Client: The target is a BON domain-containing protein from an Armatimonadota bacterium.

Target sequence: MVGGTAMAAEDKEIMRLVHREFAKRPIEASRLAVYASRGVVYLHGQISILRGHDINLKEELETVITILKQRTGIRDVINQVTLR

Starting antibody Fv, numbered sequentially along each chain: VH: QVQLQQSDAELVKPGASVKISCKASGYTFTDNKMHWAKQKPEQGLEWIGYIDPENGDTKYNEKFKGKATLTADKSSSTAYMQLNSLTSEDSAVYFCKRQGPKHWGQGTTLTVSS VL: DIQMTQSPASLSVSVGETVTITCRASENIKKALAWYQQKQGKSPQLLVYAANLLKDGVPSRFSGSGSGTQYSLKINSLQSEDFGSYYCQHINIDSSTFGGGTRLEIK

Backbone model:
Amino acid sequence: MVGGTAMAAEDKEIMRLVHREFAKRPIEASRLAVYASRGVVYLHGQISILRGHDINLKEELETVITILKQRTGIRDVINQVTLR
Amino acid sequence: QVQLQQSDAELVKPGASVKISCKASGYTFTDNKMHWAKQKPEQGLEWIGYIDPENGDTKYNEKFKGKATLTADKSSSTAYMQLNSLTSEDSAVYFCKRQGPKHWGQGTTLTVSS
Amino acid sequence: DIQMTQSPASLSVSVGETVTITCRASENIKKALAWYQQKQGKSPQLLVYAANLLKDGVPSRFSGSGSGTQYSLKINSLQSEDFGSYYCQHINIDSSTFGGGTRLEIK
Repeated sequence: MVGGTAMAAEDKEIMRLVHREFAKRPIEASRLAVYASRGVVYLHGQISILRGHDINLKEELETVITILKQRTGIRDVINQVTLR
Repeated sequence: QVQLQQSDAELVKPGASVKISCKASGYTFTDNKMHWAKQKPEQGLEWIGYIDPENGDTKYNEKFKGKATLTADKSSSTAYMQLNSLTSEDSAVYFCKRQGPKHWGQGTTLTVSS
Repeated sequence: DIQMTQSPASLSVSVGETVTITCRASENIKKALAWYQQKQGKSPQLLVYAANLLKDGVPSRFSGSGSGTQYSLKINSLQSEDFGSYYCQHINIDSSTFGGGTRLEIK
């Protein structure tokens, strides 16, 4: 069985897109873990509100997920992020 | 749909107290602080303070200490602001505002008149 | 406490013009700034948060910019429904400070 030793180009591009979407927002995402496979995005780890800001973190995460699901090439987003 | 529904306008006499309510729906009430702001006619907005409904902790703008008392009732998902020793300077529209930038109550007009 | 200085205090403009409203913070607020529109008799309505993020449903003729101590709200191609008051707010989880407001009147 030949395992995937290299990530597909589409999956790497999707992962960069996900990181850019989070970076637009006042979210502390240094402990966010992102993995993409075959158009499915897996979100793990934890996020918090960037220091000195005030947003509703749950609603902001839901907004990011909605934006991602509307992108060509993303079939689904699996959210397992802990909100801190 | 997040909604913050405030109590009706009040007309009161100087020296009285009033309690304005803000009923929250569409989210978990105890997850977010509730802020209050004052707006006098033709003037800007002033922050009064907040309450954390989870534990009852409050913080006040120094200008409003002794004037405003903030409380919350978890069982009814309602925040309250009591204003004491009313004078004409307290005539204003008062808003509740959910923590974060998005959600404001509709405002409660307070008129203090002799 | 952080002070927000908003300018101009009032503005009279025609439909179709471009308007810029500014807020200066007394110290670096790291883009923790929101812009609101308020119609007479109504509550403030969010336009922009985090200095440059447009709230969903707000027309693209509105935009926010700035960093550090200097922030701006720009309205391109002003529409008649845009008249009202505008406020900036420094939003911190522990406190909140509003700018003095800008009254936008349609000529």

Consultant: All structures and binding effects here are computed predictions rather than measurements.

Client: What does light-chain Y49W do?

Consultant: The modelled interface deteriorates sharply. This framework tyrosine hydrogen-bonds to target R25 and E60 and lies against E60. Tryptophan is larger and lacks the hydroxyl, which may explain why the variant has no reliable placement.

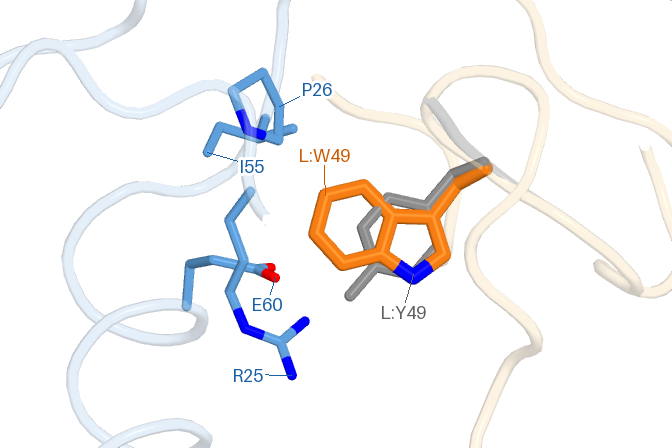
Light-chain Y49W overlaid on the earlier pose near target R25, P26, I55 and E60, with the old side chain gray, the new one orange and target residues blue. These views use one predicted model apiece and draw its polar contacts as dashes; the discussion ignores those that don't recur across predictions.

Client: And light-chain L53Y, in CDR-L2?

Consultant: Predicted affinity is far lower. Leucine rests against target R25, whereas with tyrosine the binding geometry becomes uncertain. The ring may be too bulky there.

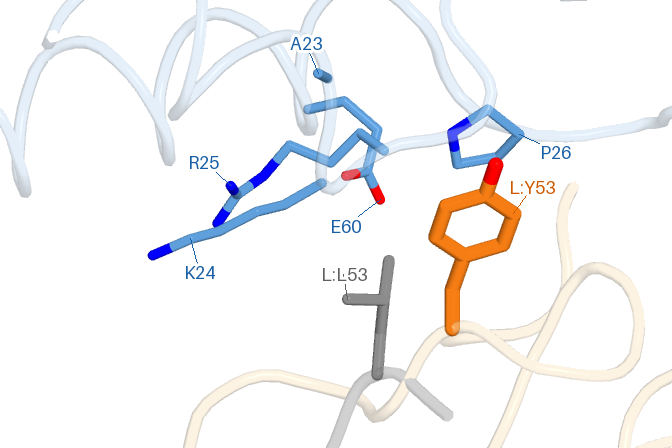
Light-chain L53Y beside target K24, R25 and P26.

Client: What about heavy-chain G100D with light-chain L53P, I91A and I93V?

Consultant: The variant is much less likely to bind, by the model, and has no dependable pose. In CDR-H3, G100 makes a backbone hydrogen bond to target D54, which CDR-L3's I91 and I93 also press against, while L53 meets target R25. Adding an acid and trimming the packing near D54 could both hurt, but the effects cannot be separated.

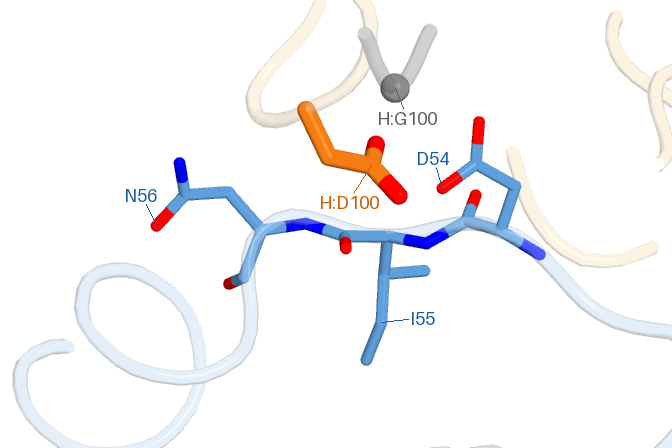
Heavy-chain G100D overlaid on the earlier pose near target D54, I55 and N56.

Client: How does light-chain K31R fare, in CDR-L1?

Consultant: The modelled interaction gets stronger, and this becomes the incumbent. Both lysine and arginine only graze target H53, so the contacts do not explain the gain.

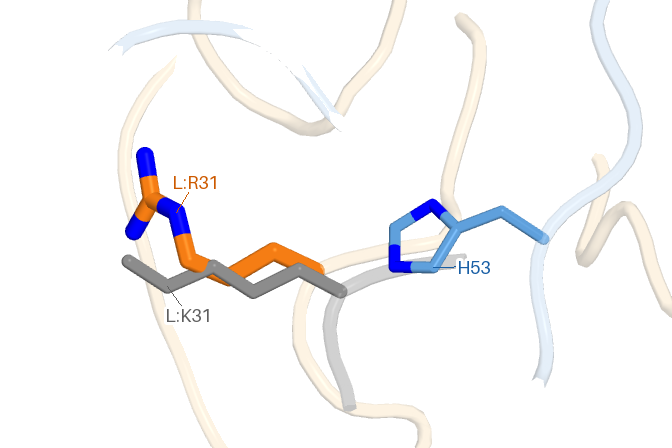
Light-chain K31R beside target H53.

Client: And heavy-chain H103R, in CDR-H3?

Consultant: It is predicted to destabilize the complex severely. Histidine just brushes target E59. Arginine might seem a natural partner for that acid, yet no clear pose emerges, perhaps because the longer side chain does not fit.

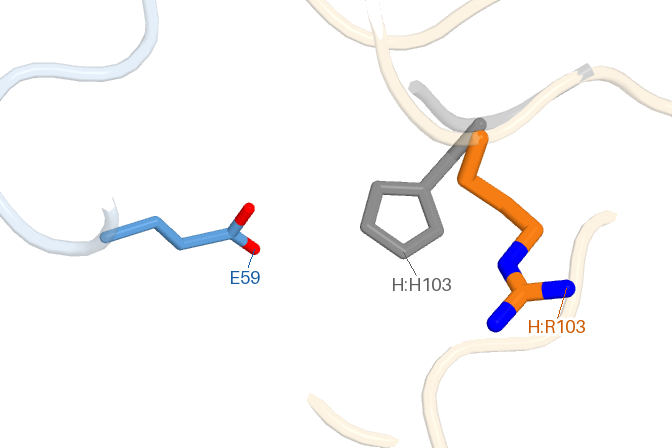
Heavy-chain H103R overlaid on the earlier pose near target E59.

Client: What happens with light-chain Y49L?

Consultant: Predicted affinity falls far below the incumbent's. Leucine cannot supply the side-chain hydrogen bonding that tyrosine offers target R25 and E60, and the docking is unresolved. Hydrophobicity alone seems insufficient.

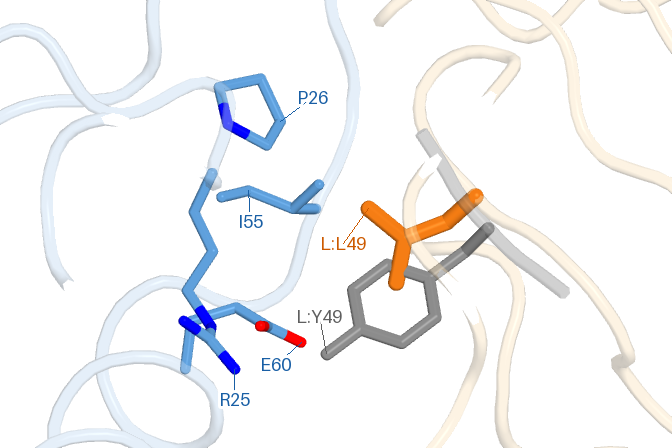
Light-chain Y49L near target R25, P26, I55 and E60.

Client: And light-chain Y49W, now with K31R present?

Consultant: The modelled interaction again gets much weaker. No trustworthy arrangement replaces tyrosine's contacts with target R25 and E60, suggesting that its particular shape and hydroxyl matter more than simply having a ring.

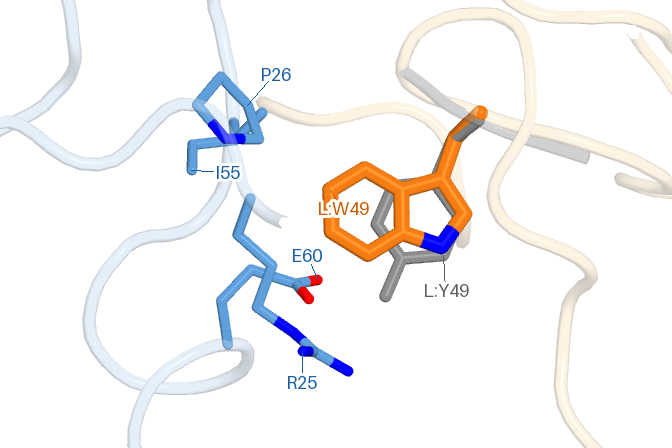
Light-chain Y49W near target R25, P26, I55 and E60.

Client: What about light-chain H90T, in CDR-L3?

Consultant: The modelled interface deteriorates greatly, leaving the pose in doubt. H90 has no persistent target contact, so any explanation is indirect: it may support the loop that faces target D54.

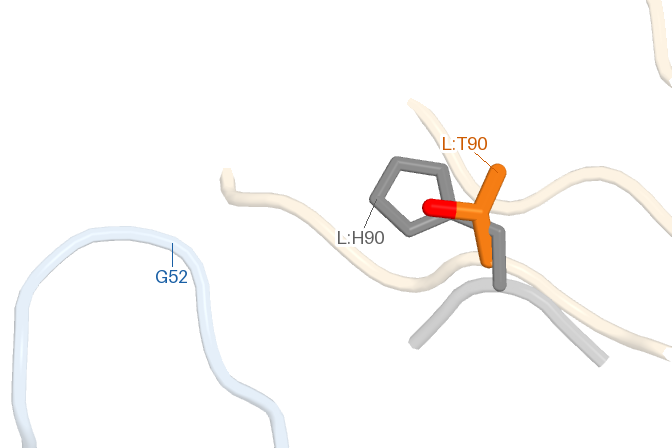
Light-chain H90T with target G52.

Client: How does heavy-chain R98H fare, in CDR-H3?

Consultant: This design is less likely to bind, by the model. Arginine forms a salt bridge with target E59, which the shorter, mostly neutral histidine is poorly suited to keep. The antibody docks differently, with H98 only skimming target Q70 and T72.

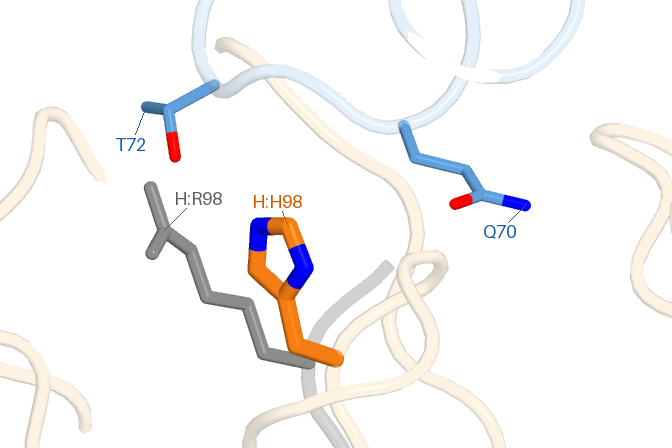
Heavy-chain R98H near target Q70 and T72, with the old binder overlaid on the new pose.

Client: Suppose heavy-chain N32W comes with light-chain A32R, N92Y and I93V?

Consultant: Predicted affinity drops steeply, and the placement is unreliable. In the incumbent, heavy-chain N32 in CDR-H1 has no consistent contact, while light-chain A32 in CDR-L1 sits against target H53. In CDR-L3, N92 grazes target G52 and D54, and I93 grazes H53. Crowding is plausible, though no substitution is isolated.

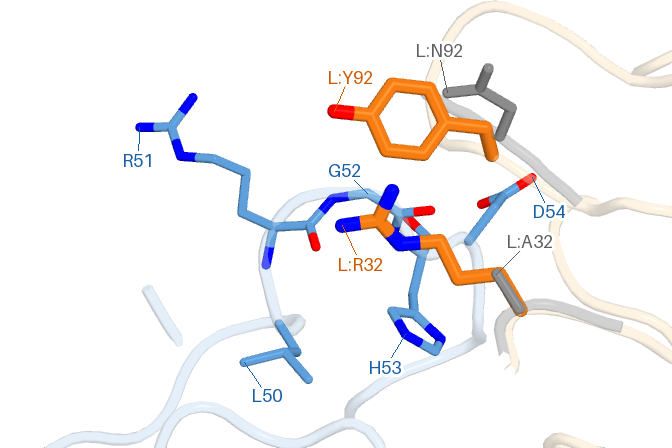
Light-chain A32R and N92Y overlaid on the earlier pose near target G52, H53 and D54.

Client: And light-chain N92S alone?

Consultant: The modelled interface improves, so serine joins R31 in the incumbent. It keeps asparagine's light contact with target G52 and D54 and also brushes H53. A small, neutral side chain may let that target loop settle more comfortably.

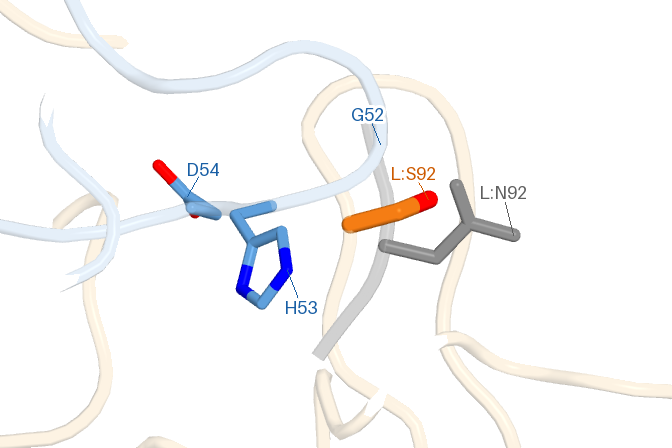
Light-chain N92S beside target G52, H53 and D54.

Client: What does light-chain S92D do?

Consultant: The modelled interaction gets weaker. Aspartate leans on target G52 but gives up serine's slight contacts with H53 and D54, possibly because D54 repels its negative charge.

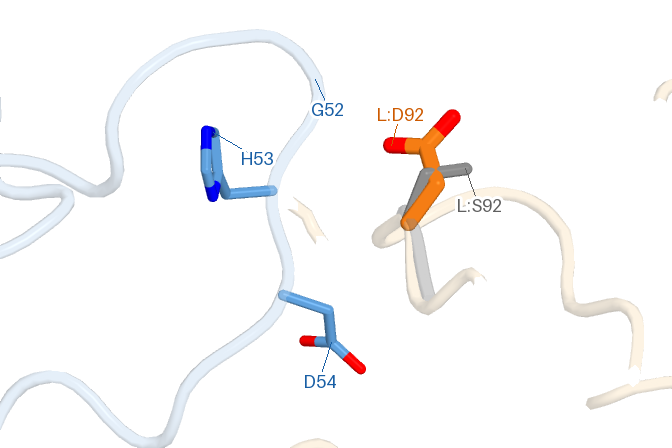
Light-chain S92D beside target G52, H53 and D54.

Client: What about heavy-chain G100R and K102G with light-chain Y49F and I91T?

Consultant: Together they are predicted to destabilize the complex greatly, with no credible docking. They alter the residues meeting target D54 (G100 and I91), remove the salt bridge from CDR-H3's K102 to target E59, and delete the tyrosine hydroxyl near target R25 and E60. Any of these could contribute.

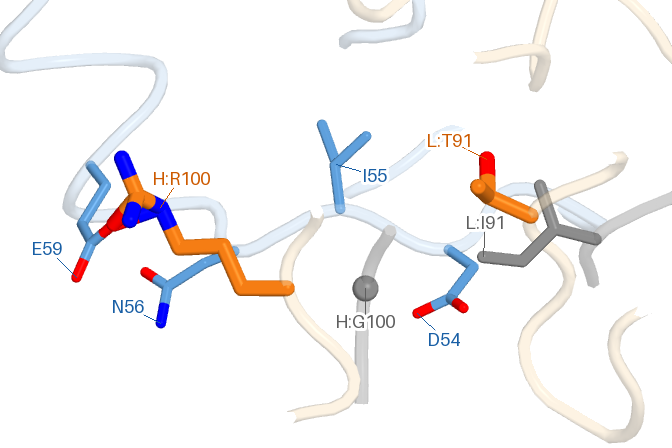
Heavy-chain G100R and light-chain I91T near target D54, I55, N56 and E59.

Client: And heavy-chain K102Y by itself?

Consultant: Binding is far less likely, by the model. Lysine pairs with target E59, and uncharged tyrosine cannot make that salt bridge. Lost charge or added bulk may be why the pose becomes uncertain.

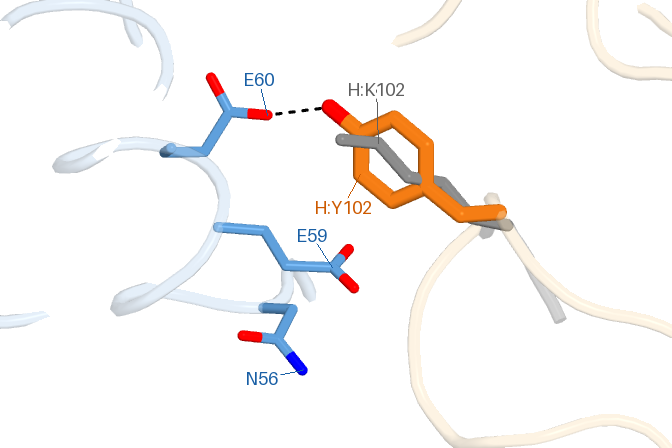
Heavy-chain K102Y near target N56, E59 and E60.

Client: How does light-chain I93H fare?

Consultant: Predicted affinity is lower. Isoleucine nestles against target D54 in the incumbent, while histidine makes only glancing contact with H53 and D54. An aliphatic side chain seems to fit this surface better than a polar ring.

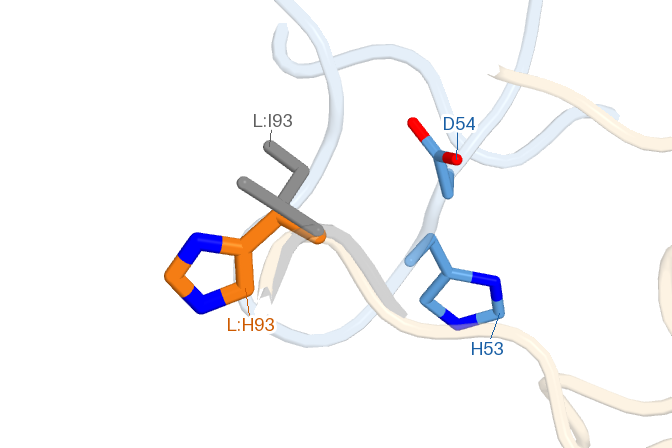
Light-chain I93H beside target H53 and D54.

Client: What of heavy-chain D52E with light-chain R31K, A32M and S92D?

Consultant: The modelled interface deteriorates markedly. Heavy-chain position 52, in CDR-H2, has no steady contact either way. On the light chain, K31 loses touch with target H53, M32 covers G52 as well as H53, and D92 only grazes G52.

Elsewhere, heavy-chain K97 gains a salt bridge to target D54, light-chain Y49 meets target I55, and light-chain I93 bonds backbone to backbone with target G52. However, heavy-chain K102 loses its bridge to target E59, and light-chain K30 its backbone hydrogen bond to target H53. Undoing both earlier gains probably contributes.

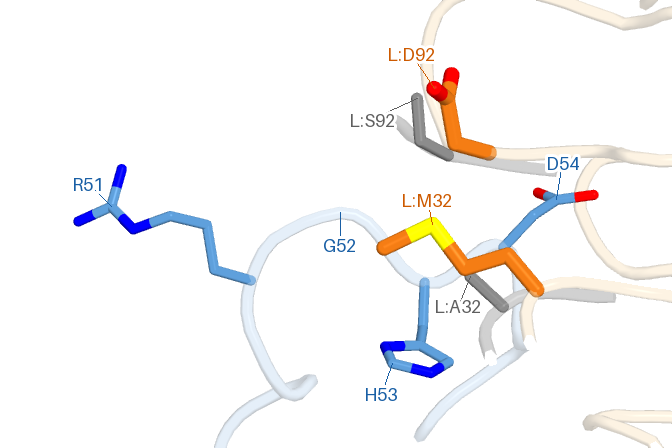
Light-chain A32M and S92D near target R51, G52, H53 and D54.

Client: And light-chain I91Y?

Consultant: The modelled interaction gets much weaker. Tyrosine still lies against target D54, but heavy-chain G100 loses its backbone hydrogen bond to that residue. Heavy-chain K102 switches from target E59 to E60, and light-chain L53 gains contact with target K24. The large ring appears to push the interface out of register.

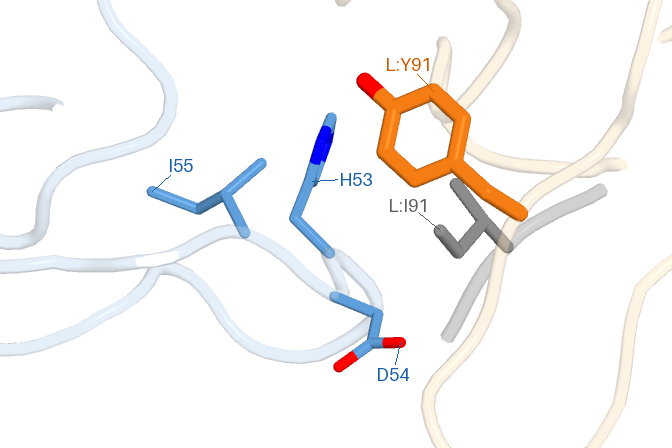
Light-chain I91Y beside target H53, D54 and I55.

Client: What happens with light-chain K30D, L33V, I91L and I93L?

Consultant: Predicted affinity is higher, and all are carried forward. In CDR-L1, position 30 keeps its backbone hydrogen bond to target H53 despite the charge reversal, and position 33 still has no lasting contact. Both new leucines preserve the packing against target D54, and L93 adds a backbone-to-backbone hydrogen bond with H53. That bond may help, but no single substitution can be credited.

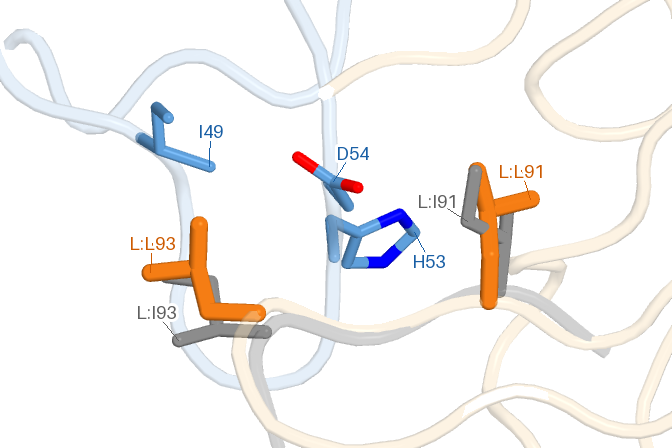
Light-chain I93L and I91L near target I49, H53 and D54.

Client: Which design is best overall?

Consultant: That one, which carries light-chain K30D, K31R, L33V, I91L, N92S and I93L with the heavy chain unchanged. Its predicted affinity is far higher than the starting design's, and its interface is modelled with confidence.

Final sequence: VH: QVQLQQSDAELVKPGASVKISCKASGYTFTDNKMHWAKQKPEQGLEWIGYIDPENGDTKYNEKFKGKATLTADKSSSTAYMQLNSLTSEDSAVYFCKRQGPKHWGQGTTLTVSS VL: DIQMTQSPASLSVSVGETVTITCRASENIDRAVAWYQQKQGKSPQLLVYAANLLKDGVPSRFSGSGSGTQYSLKINSLQSEDFGSYYCQHLSLDSSTFGGGTRLEIK

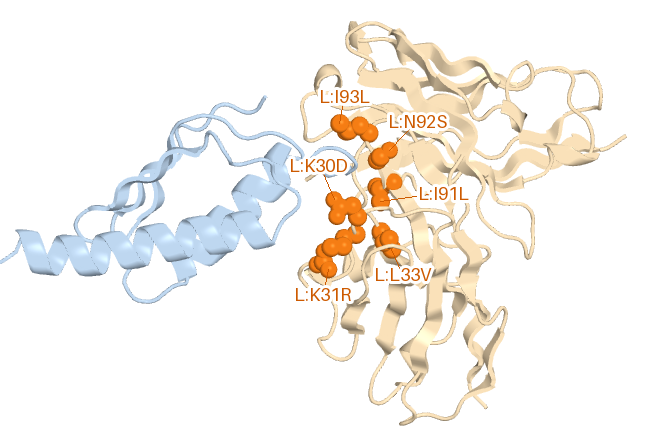
The whole final complex, with the target pale blue, the binder pale orange and side chains that differ from the start as orange spheres.

Client: So what does this target want from a binder?

Consultant: The predictions favor a close fit around the target loop from G52 to N56. On the light chain, that means aliphatic residues at 91 and 93 against D54, a small neutral serine at 92 against G52, and alanine at 32 against H53, with backbone hydrogen bonds to H53 from 30 and 93. Arginine is preferred to lysine at 31, for unclear reasons. On the heavy chain, G100 bonds through its backbone to target D54, and N32 hydrogen-bonds to target N56.

At target E59, they favor heavy-chain R98 for its salt bridge and H103, which hydrogen-bonds there in the final design. Heavy-chain K102 is also worth keeping, although its bridge is not among the final contacts. Around target R25, P26 and E60, they favor light-chain Y49 for hydrogen bonding, with compact A50 and L53 for packing.

They disfavor replacing light-chain Y49 or H90, tyrosine at light-chain 53 or 91, aspartate at 92 and histidine at 93. On the heavy chain, they disfavor giving up the positive charge at 98 or 102, or placing arginine at 103.